# Side-chain replacements in a minibinder against an ABC transporter domain-containing protein

The target is an ABC transporter domain-containing protein.

Target sequence: MVILTVQNLVKQYKGKGKNNLFPALNGLNFHVDSGEFVAVMGPSGSGKTTLLHILSGIDTEYSGSVQLAGSSLSSMKKDQLALLRRQRMGFVFQDYNLLDSLTLRDNIMLPLVLEEQEPEEIEARTAELLSRFGLEEAQDKYPYTVSGGQQQRAAIARAIINGPEIVFADEPTGNLDSKSAETVMRTLSGLNKNQQVTIVMVTHDPFAASCSRRVVFIKDGTVNHELSREKGASRKAFLGTILDSLALTGGVEDDF

Starting binder sequence: MDEKKKKALDILADKITEFLIYGINAEEVLEAIEAYEKLKDKYSSNLKEIVKKFKKDIIKQLKR

Here is the predicted structure of the unmutated complex.
């Protein structure tokens, strides 16, 4: 079942002068099925962040169509889009974006607290995620006293505690060393495999992308091609396919 | 939940969410916190504690 549909998505920014338009997205098409883990890859400046802002309803100035769970984002008013982001979406950021004045536990429970959910429900859901993500011993610590990997796992827990229909991850391992990055990707992959959480991850990192089911490669504001992990293929095999594709699409310049 | 309380909480939740996504508008978050606090209604203790802690952090950020 398709949960996200993007059709002919165009986003232009005005350059210097009134008539100089810079196309950040230039007729982008793709879809995401419920329970899918999709990576959106591309070089810096390819439109990945612009795409994420549009898909989340933050950026409403575009043409084309974006539908989430059968609802067109363009038909929603600002307050409906704000509610959509808060209740039906989860977000994971490169810089974690945890609130430093709150413990890991308080950061994780924040979406439910803001909805004024029942205290027993908040406590039960928070405790379950703390256990699942190995954060029980760190739950009363503040973000600045724990590792980047622990911070990101807390951010992932926050992103899913309200049961969103889709999780957007923006470079979720971009600030992590390789060991911590692997642990975070194991966490995201587990959510997708074991709980069927739908994930759209924006990244330039092929190691992170290799955890996905499918990679949508963006270049110059449009889909260049897509890669799908073959049934039964290992992550290592898929990584190899991604790396081969990047070498071909990266363009080897004649020398010198 | 009465309409005035619901609106203030929705605004606060939206501004906190936008702050987490954009990393800006700390002044708007503070305004939303202060509007929420003026209602002096029965809110959960979790929400009161979180807002109190977060307000302190926002004020500190604005003073820099």
């Amino acid at each position: 079942m398709v949960i996200l549909t993007v059709q002919n998505l165009v986003k232009q920014y005005k350059g210097k002068g009134k008539n100089n338009l810079f196309p950040a997205l230039n007729g982008l098409n793709f879809h995401v099925d419920s329970g899918e883990f999709v990576a959106v890859m591309g070089p810096s400046g390819s439109g990945k962040t612009t795409l994420l802002h549009i898909l989340s309803g933050i950026d409403t100035e575009y043409s084309g169509s974006v539908q989430l769970a059968g609802s067109s984002l363009s038909s929603m008013k600002k307050d409906q889009l704000a509610l959509l982001r808060r209740q039906r979406m989860g977000f994971v950021f490169q810089d974690y974006n945890l609130l430093d004045s709150l413990t890991l536990r308080d950061n994780i429970m924040l979406p439910l607290v803001l909805e004024e959910q029942e205290p027993e429900e908040i406590e039960a859901r928070t405790a379950e995620l703390l256990s699942r993500f190995g954060l029980e011993e760190a739950q009363d610590k503040y973000p600045y006293t724990v590792s980047g990997g622990q911070q990101q796992r807390a951010a992932i827990a926050r992103a899913i505690i309200n049961g969103p229909e889709i999780v957007f991850a923006d470079e979720p391992t971009g600030n992590l060393d390789s060991k911590s990055a692997e642990t975070v990707m194991r966490t995201l992959s587990g959510l997708n495999k074991n709980q069927q959480v739908t994930i759209v991850m924006v990244t330039h990192d092929p190691f992170a992308a290799s955890c996905s089911r499918r990679v949508v490669f963006i270049k110059d504001g449009t889909v260049n091609h897509e890669l799908s992990r073959e049934k039964g293929a290992s992550r290592k095999a898929f990584l190899g396919t991604i790396l081969d594709s990047l070498a071909l699409t990266g363009g080897v310049e004649d020398d010198f | 939940m009465d309409e005035k309380k619901k609106k203030a909480l929705d605004i606060l939740a939206d501004k906190i969410t936008e702050f987490l996504i954009y990393g800006i508008n700390a002044e708007e978050v503070l305004e939303a916190i202060e509007a929420y606090e003026k209602l002096k209604d029965k809110y959960s203790s979790n929400l009161k504690e979180i807002v109190k802690k977060f307000k302190k952090d926002i004020i500190k950020q604005l003073k820099r």

All structures and outcomes are computed rather than measured, with the effect of each replacement inferred from the predicted interface.

## 1. G23->P

Binder replacement G23->P is predicted to improve binding over the starting design. Neither glycine nor proline makes a consistent target contact from this loop position, but binder T17 now packs against target R85. Proline restricts the backbone and may steady the end of the preceding helix 1. This mutant becomes the incumbent.

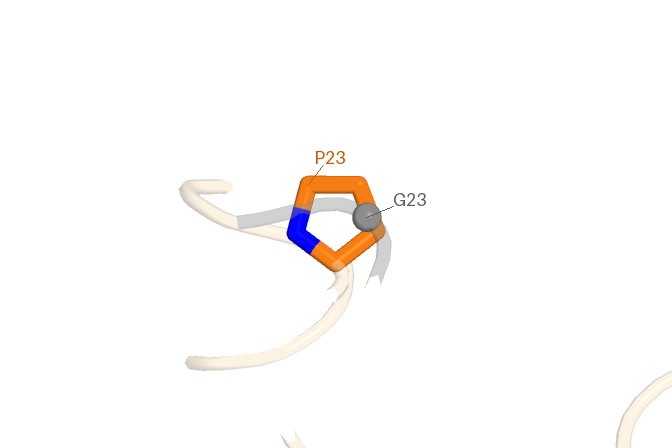
G23->P, with the old side chain in gray and the new one in orange; target residues, blue in close-ups, are too distant to appear here. Here and below, any dashes link polar atoms that lie close in one sampled model; the text follows the consensus of the predictions, so the two can differ.

## 2. D57->A

Predicted affinity is lower with D57->A. In the incumbent, this helix 3 aspartate rests against target S101 and hydrogen bonds to both its backbone and its side chain. Alanine only grazes S101, and its methyl group cannot accept hydrogen bonds, which probably accounts for the loss. A new contact between binder L47 and target E116 does not compensate, and D57 stays.

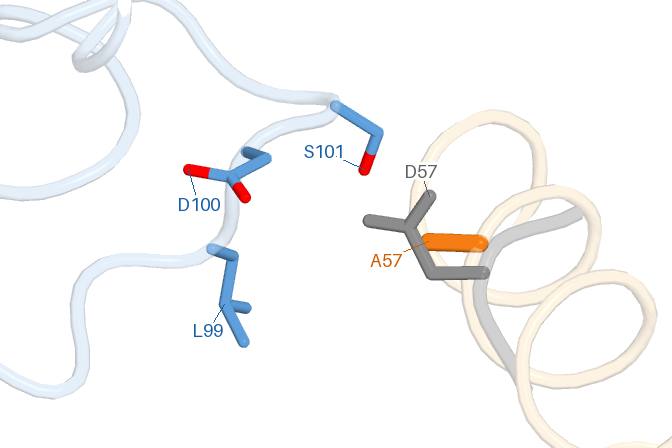
D57->A beside target L99, D100 and S101.

## 3. L9->K

L9->K leaves predicted binding about the same. Like leucine, lysine at this helix 1 position packs against target E116. It adds a hydrogen bond to the backbone of target L114 but also brings a positive charge close to target R86, so the gain and the repulsion may cancel. The incumbent keeps L9.

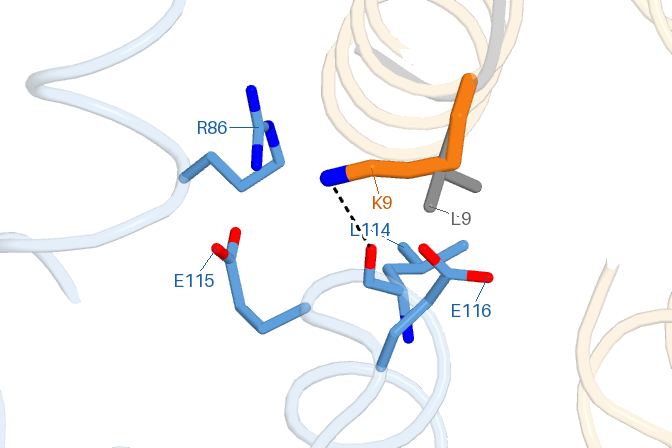
L9->K with target R86, L114, E115 and E116.

## 4. A13->L

The calculation strongly disfavors A13->L. Both side chains pack from helix 1 against target R86 and L114, but in the mutant binder F19 loses contact with target L99, and binder L20 with target R158. The space probably suits only a small residue, with leucine levering the rest of the helix out of position. Alanine is retained.

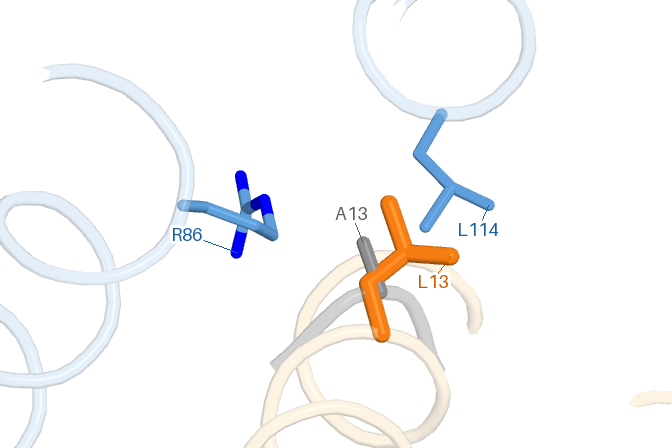
A13->L next to target R86 and L114.

## 5. D57->K

D57->K is predicted to destabilize the complex. Lysine lies against target L99 and gives up the aspartate's packing and hydrogen bonds with target S101. Since alanine loses the same bonds, the two results suggest that this target loop prefers a short hydrogen bond acceptor. The incumbent is unchanged.

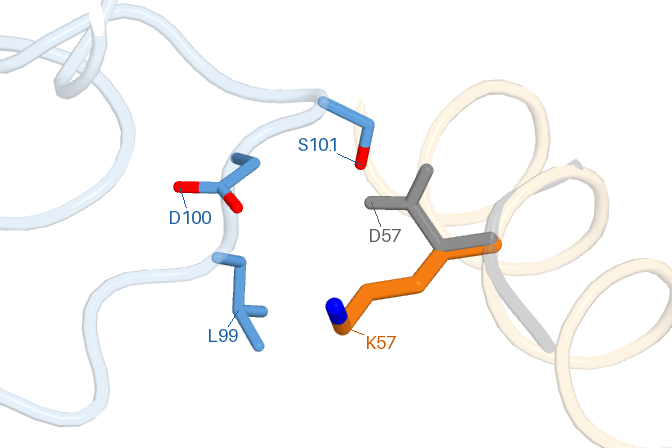
D57->K with target L99, D100 and S101.

## 6. L20->E

The L20->E mutant is predicted to bind far worse and is set aside. Leucine, late in helix 1, packs against target L99 and R158 while its backbone hydrogen bonds to target N97. Glutamate keeps the N97 and R158 contacts and adds a salt bridge to R158, but leaves L99; binder T17 and I21 also lose their packing against target R85. The cost of placing a charge in partly nonpolar surroundings plausibly exceeds the return from the salt bridge.

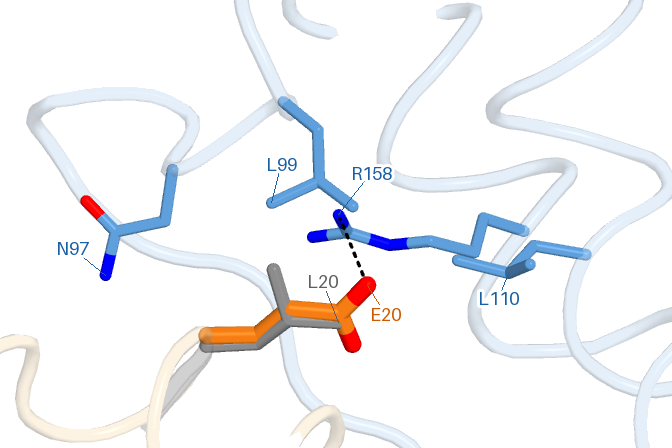
L20->E among target N97, L99, L110 and R158.

## 7. L20->I

Predicted affinity is higher with L20->I, which enters the incumbent. Isoleucine preserves the backbone hydrogen bond to target N97 and the packing against target R158, but not the contact with target L99. Losing L99 is therefore unlikely to explain the glutamate result by itself. No new contact accounts for the gain, although the branched, nonpolar side chain may fit the site better.

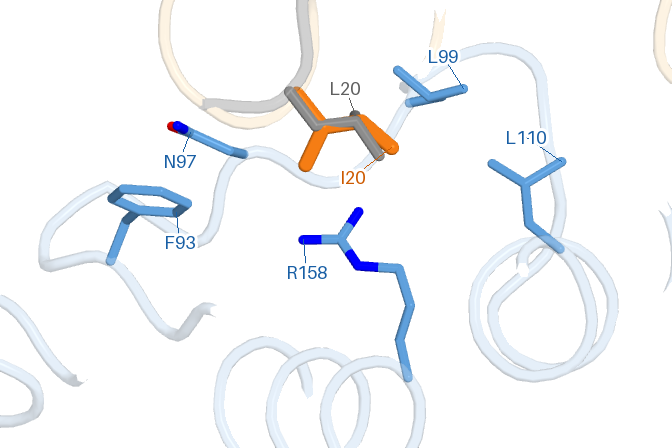
L20->I among target F93, N97, L99, L110 and R158.

## 8. A35->E + N46->Q

A35->E + N46->Q is favored by the calculation, and both replacements are carried forward. Position 35, in helix 2, has no consistent target contact before or after. In helix 3, glutamine keeps the asparagine's packing against target V113 and extends to target P119. Binder S44 gains a hydrogen bond to target E116, and binder I50 exchanges contact with target L110 for target D106. Glutamine's longer reach may contribute, but the two effects cannot be separated.

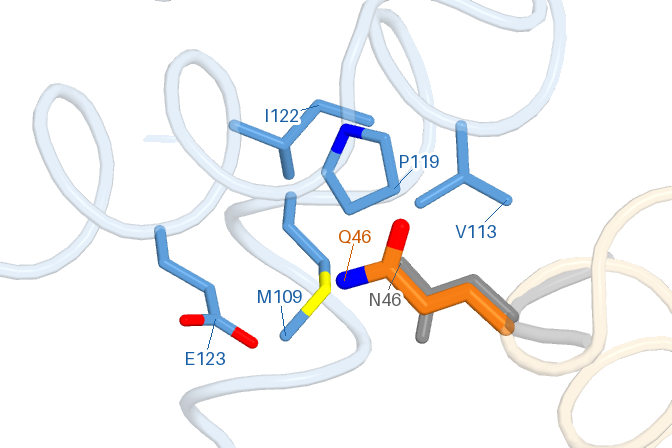
N46->Q with target M109, V113, P119, I122 and E123.

## 9. D10->N

D10->N is expected neither to help nor to hurt. The salt bridge from this helix 1 position to target R86 becomes a hydrogen bond, and binder Y43 gains packing against target E116. A neutral polar partner for the arginine appears sufficient here. The incumbent retains D10.

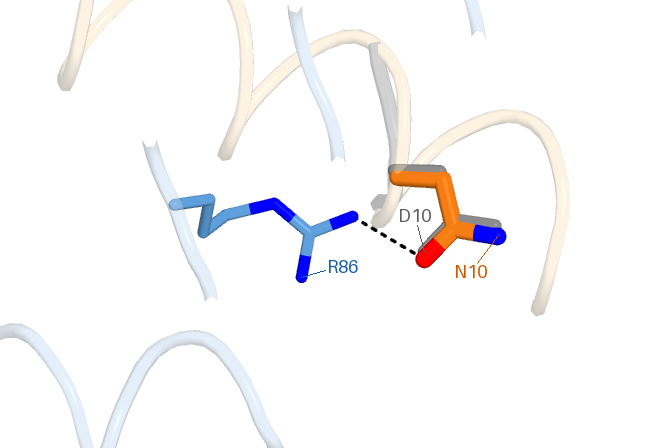
D10->N beside target R86.

## 10. Q46->L

With Q46->L, predicted affinity is essentially unchanged. Leucine keeps the contact with target V113 and trades target P119 for the nonpolar M109 and I122, while binder I50 regains target L110. However, binder S44 loses its hydrogen bonds to target E116, and binder E18 no longer touches target I58. The added hydrophobic packing may simply offset these losses. Q46 stays.

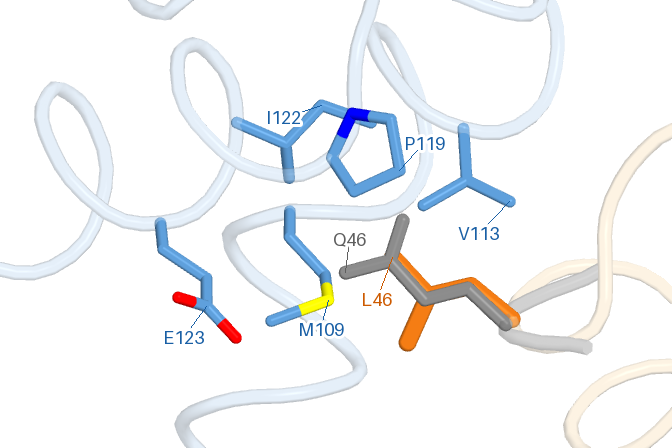
Q46->L with target M109, V113, P119, I122 and E123.

## 11. D10->S + I20->V

D10->S + I20->V is expected to hurt binding, and neither replacement is kept. Serine makes a hydrogen bond to target R86 in place of the salt bridge. Valine retains the backbone bond to target N97 but no longer packs against target R158. Binder S44 also loses a hydrogen bond to target E116, and binder I50 shifts from target D106 to L110. Because position 10 tolerates neutral asparagine, the shorter valine is a plausible cause, though serine cannot be excluded.

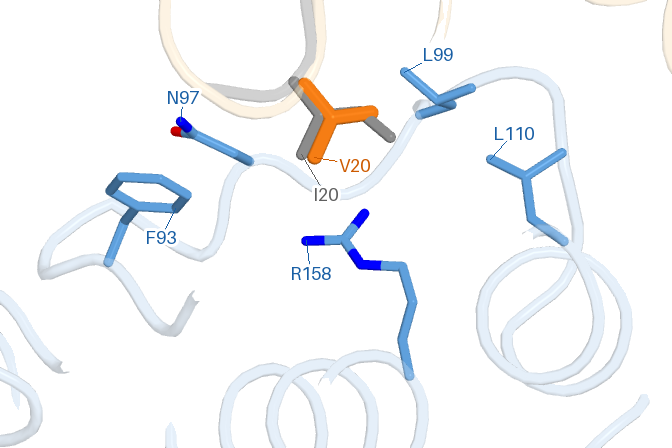
I20->V among target F93, N97, L99, L110 and R158.

## 12. Y43->F + F54->V

Y43->F + F54->V is predicted to stabilize the complex, and the mutant becomes the incumbent. In the loop before helix 3, phenylalanine packs against target E116, which tyrosine only brushes. Valine at position 54 keeps the contact with target L99 and adds target L102. Binder L47, I50 and D57 gain packing against target L114, L110 and L99, respectively, while binder K53 loses a backbone hydrogen bond to target S101. The smaller valine may let helix 3 settle closer, but neither replacement is tested alone.

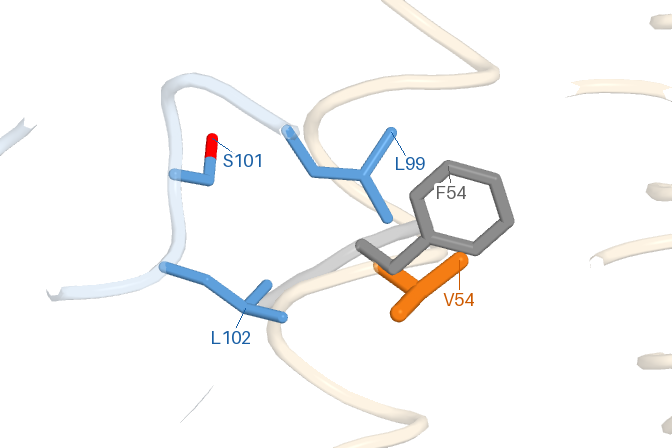
F54->V beside target L99, S101 and L102.

## 13. D10->N + D14->N

The calculation is largely indifferent to D10->N + D14->N. Both helix 1 aspartates form salt bridges with target R86 in the incumbent, and both asparagines hydrogen bond to it instead, with N10 adding a backbone bond. Position 14 still packs against target A82. Polar contact with R86 thus seems to matter more than charge, if it matters at all. The aspartates are kept.

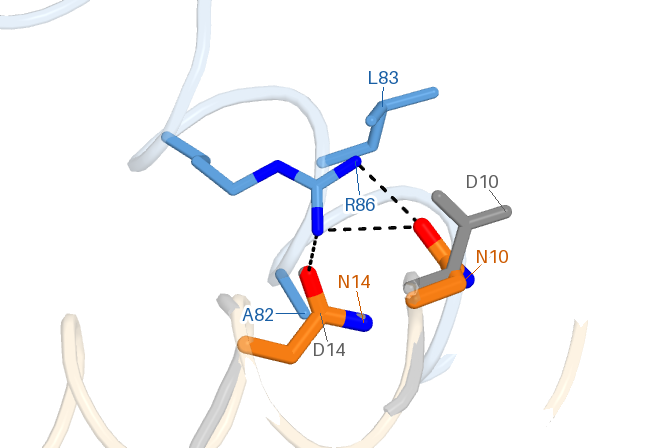
D10->N + D14->N with target A82, L83 and R86.

## 14. V54->Y

The V54->Y mutant is predicted to bind worse. Tyrosine touches target L99 but not L102, and binder F19, L47 and I50 lose their packing against target L99, L114 and L110, respectively. New contacts from binder I20, Y22 and Q46 to target L99, I58 and P119 do not make up for this. Phenylalanine at position 54 also misses L102, suggesting that an aromatic ring hinders the seating of helix 3. Valine is retained.

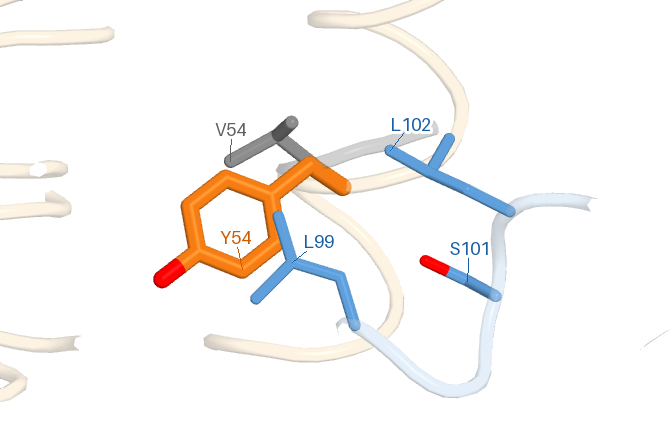
V54->Y beside target L99, S101 and L102.

## 15. D14->N + Y36->F

D14->N + Y36->F makes no appreciable difference to predicted affinity, so the incumbent stands. Asparagine again keeps the packing against target A82 and turns the salt bridge with target R86 into a hydrogen bond. Position 36, in helix 2, makes no lasting target contact with either ring. Binder T17 gains packing against target R86, while binder S44 loses a hydrogen bond to target E116. The result is consistent with a dispensable charge at position 14.

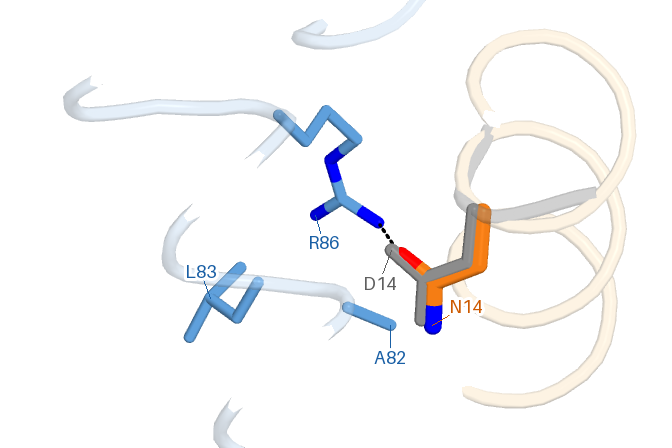
D14->N with target A82, L83 and R86.

## Final design and target preferences

The best design is mutant 12, which carries G23->P + L20->I + A35->E + N46->Q + Y43->F + F54->V. It is predicted to bind far better than the starting design, and its interface is modelled with confidence.

Final binder sequence: MDEKKKKALDILADKITEFIIYPINAEEVLEAIEEYEKLKDKFSSQLKEIVKKVKKDIIKQLKR

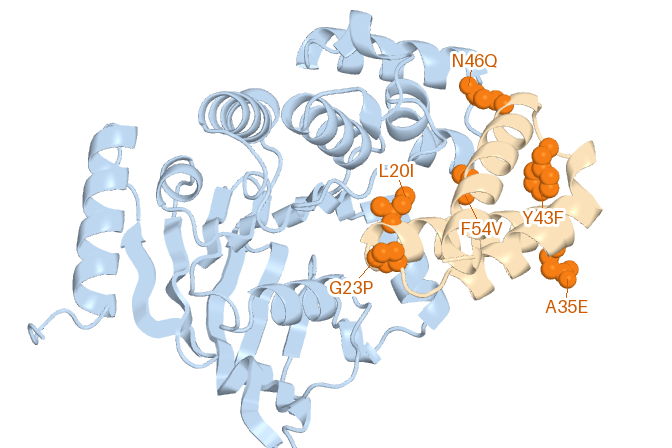
The final complex, with the target in pale blue, the binder in pale orange and the side chains that differ from the start as orange spheres.

The predictions favor a largely nonpolar interface carried by binder helices 1 and 3. On helix 1, they favor a small residue at position 13, against target R86 and L114, and a nonpolar one at position 20, preferably isoleucine, against target R158. Binder I16, F19 and I21, which are not varied, add packing against target L114, L99, F91 and F93. Binder positions 10 and 14 meet target R86 about equally well as aspartate or asparagine.

On helix 3, binder L47 and I50 cover the target patch formed by L102, L110, V113 and L114, and position 46 accepts glutamine or leucine. The calculation favors a compact valine at binder position 54, against target L99 and L102, in combination with F43 against target E116. At binder position 57 it favors aspartate, which hydrogen bonds to the target loop at D100 and S101.

The predictions argue against bulk at binder position 13, glutamate at 20 even with a salt bridge available, tyrosine at 54, and side chains at 57 that give up the hydrogen bonds to target S101.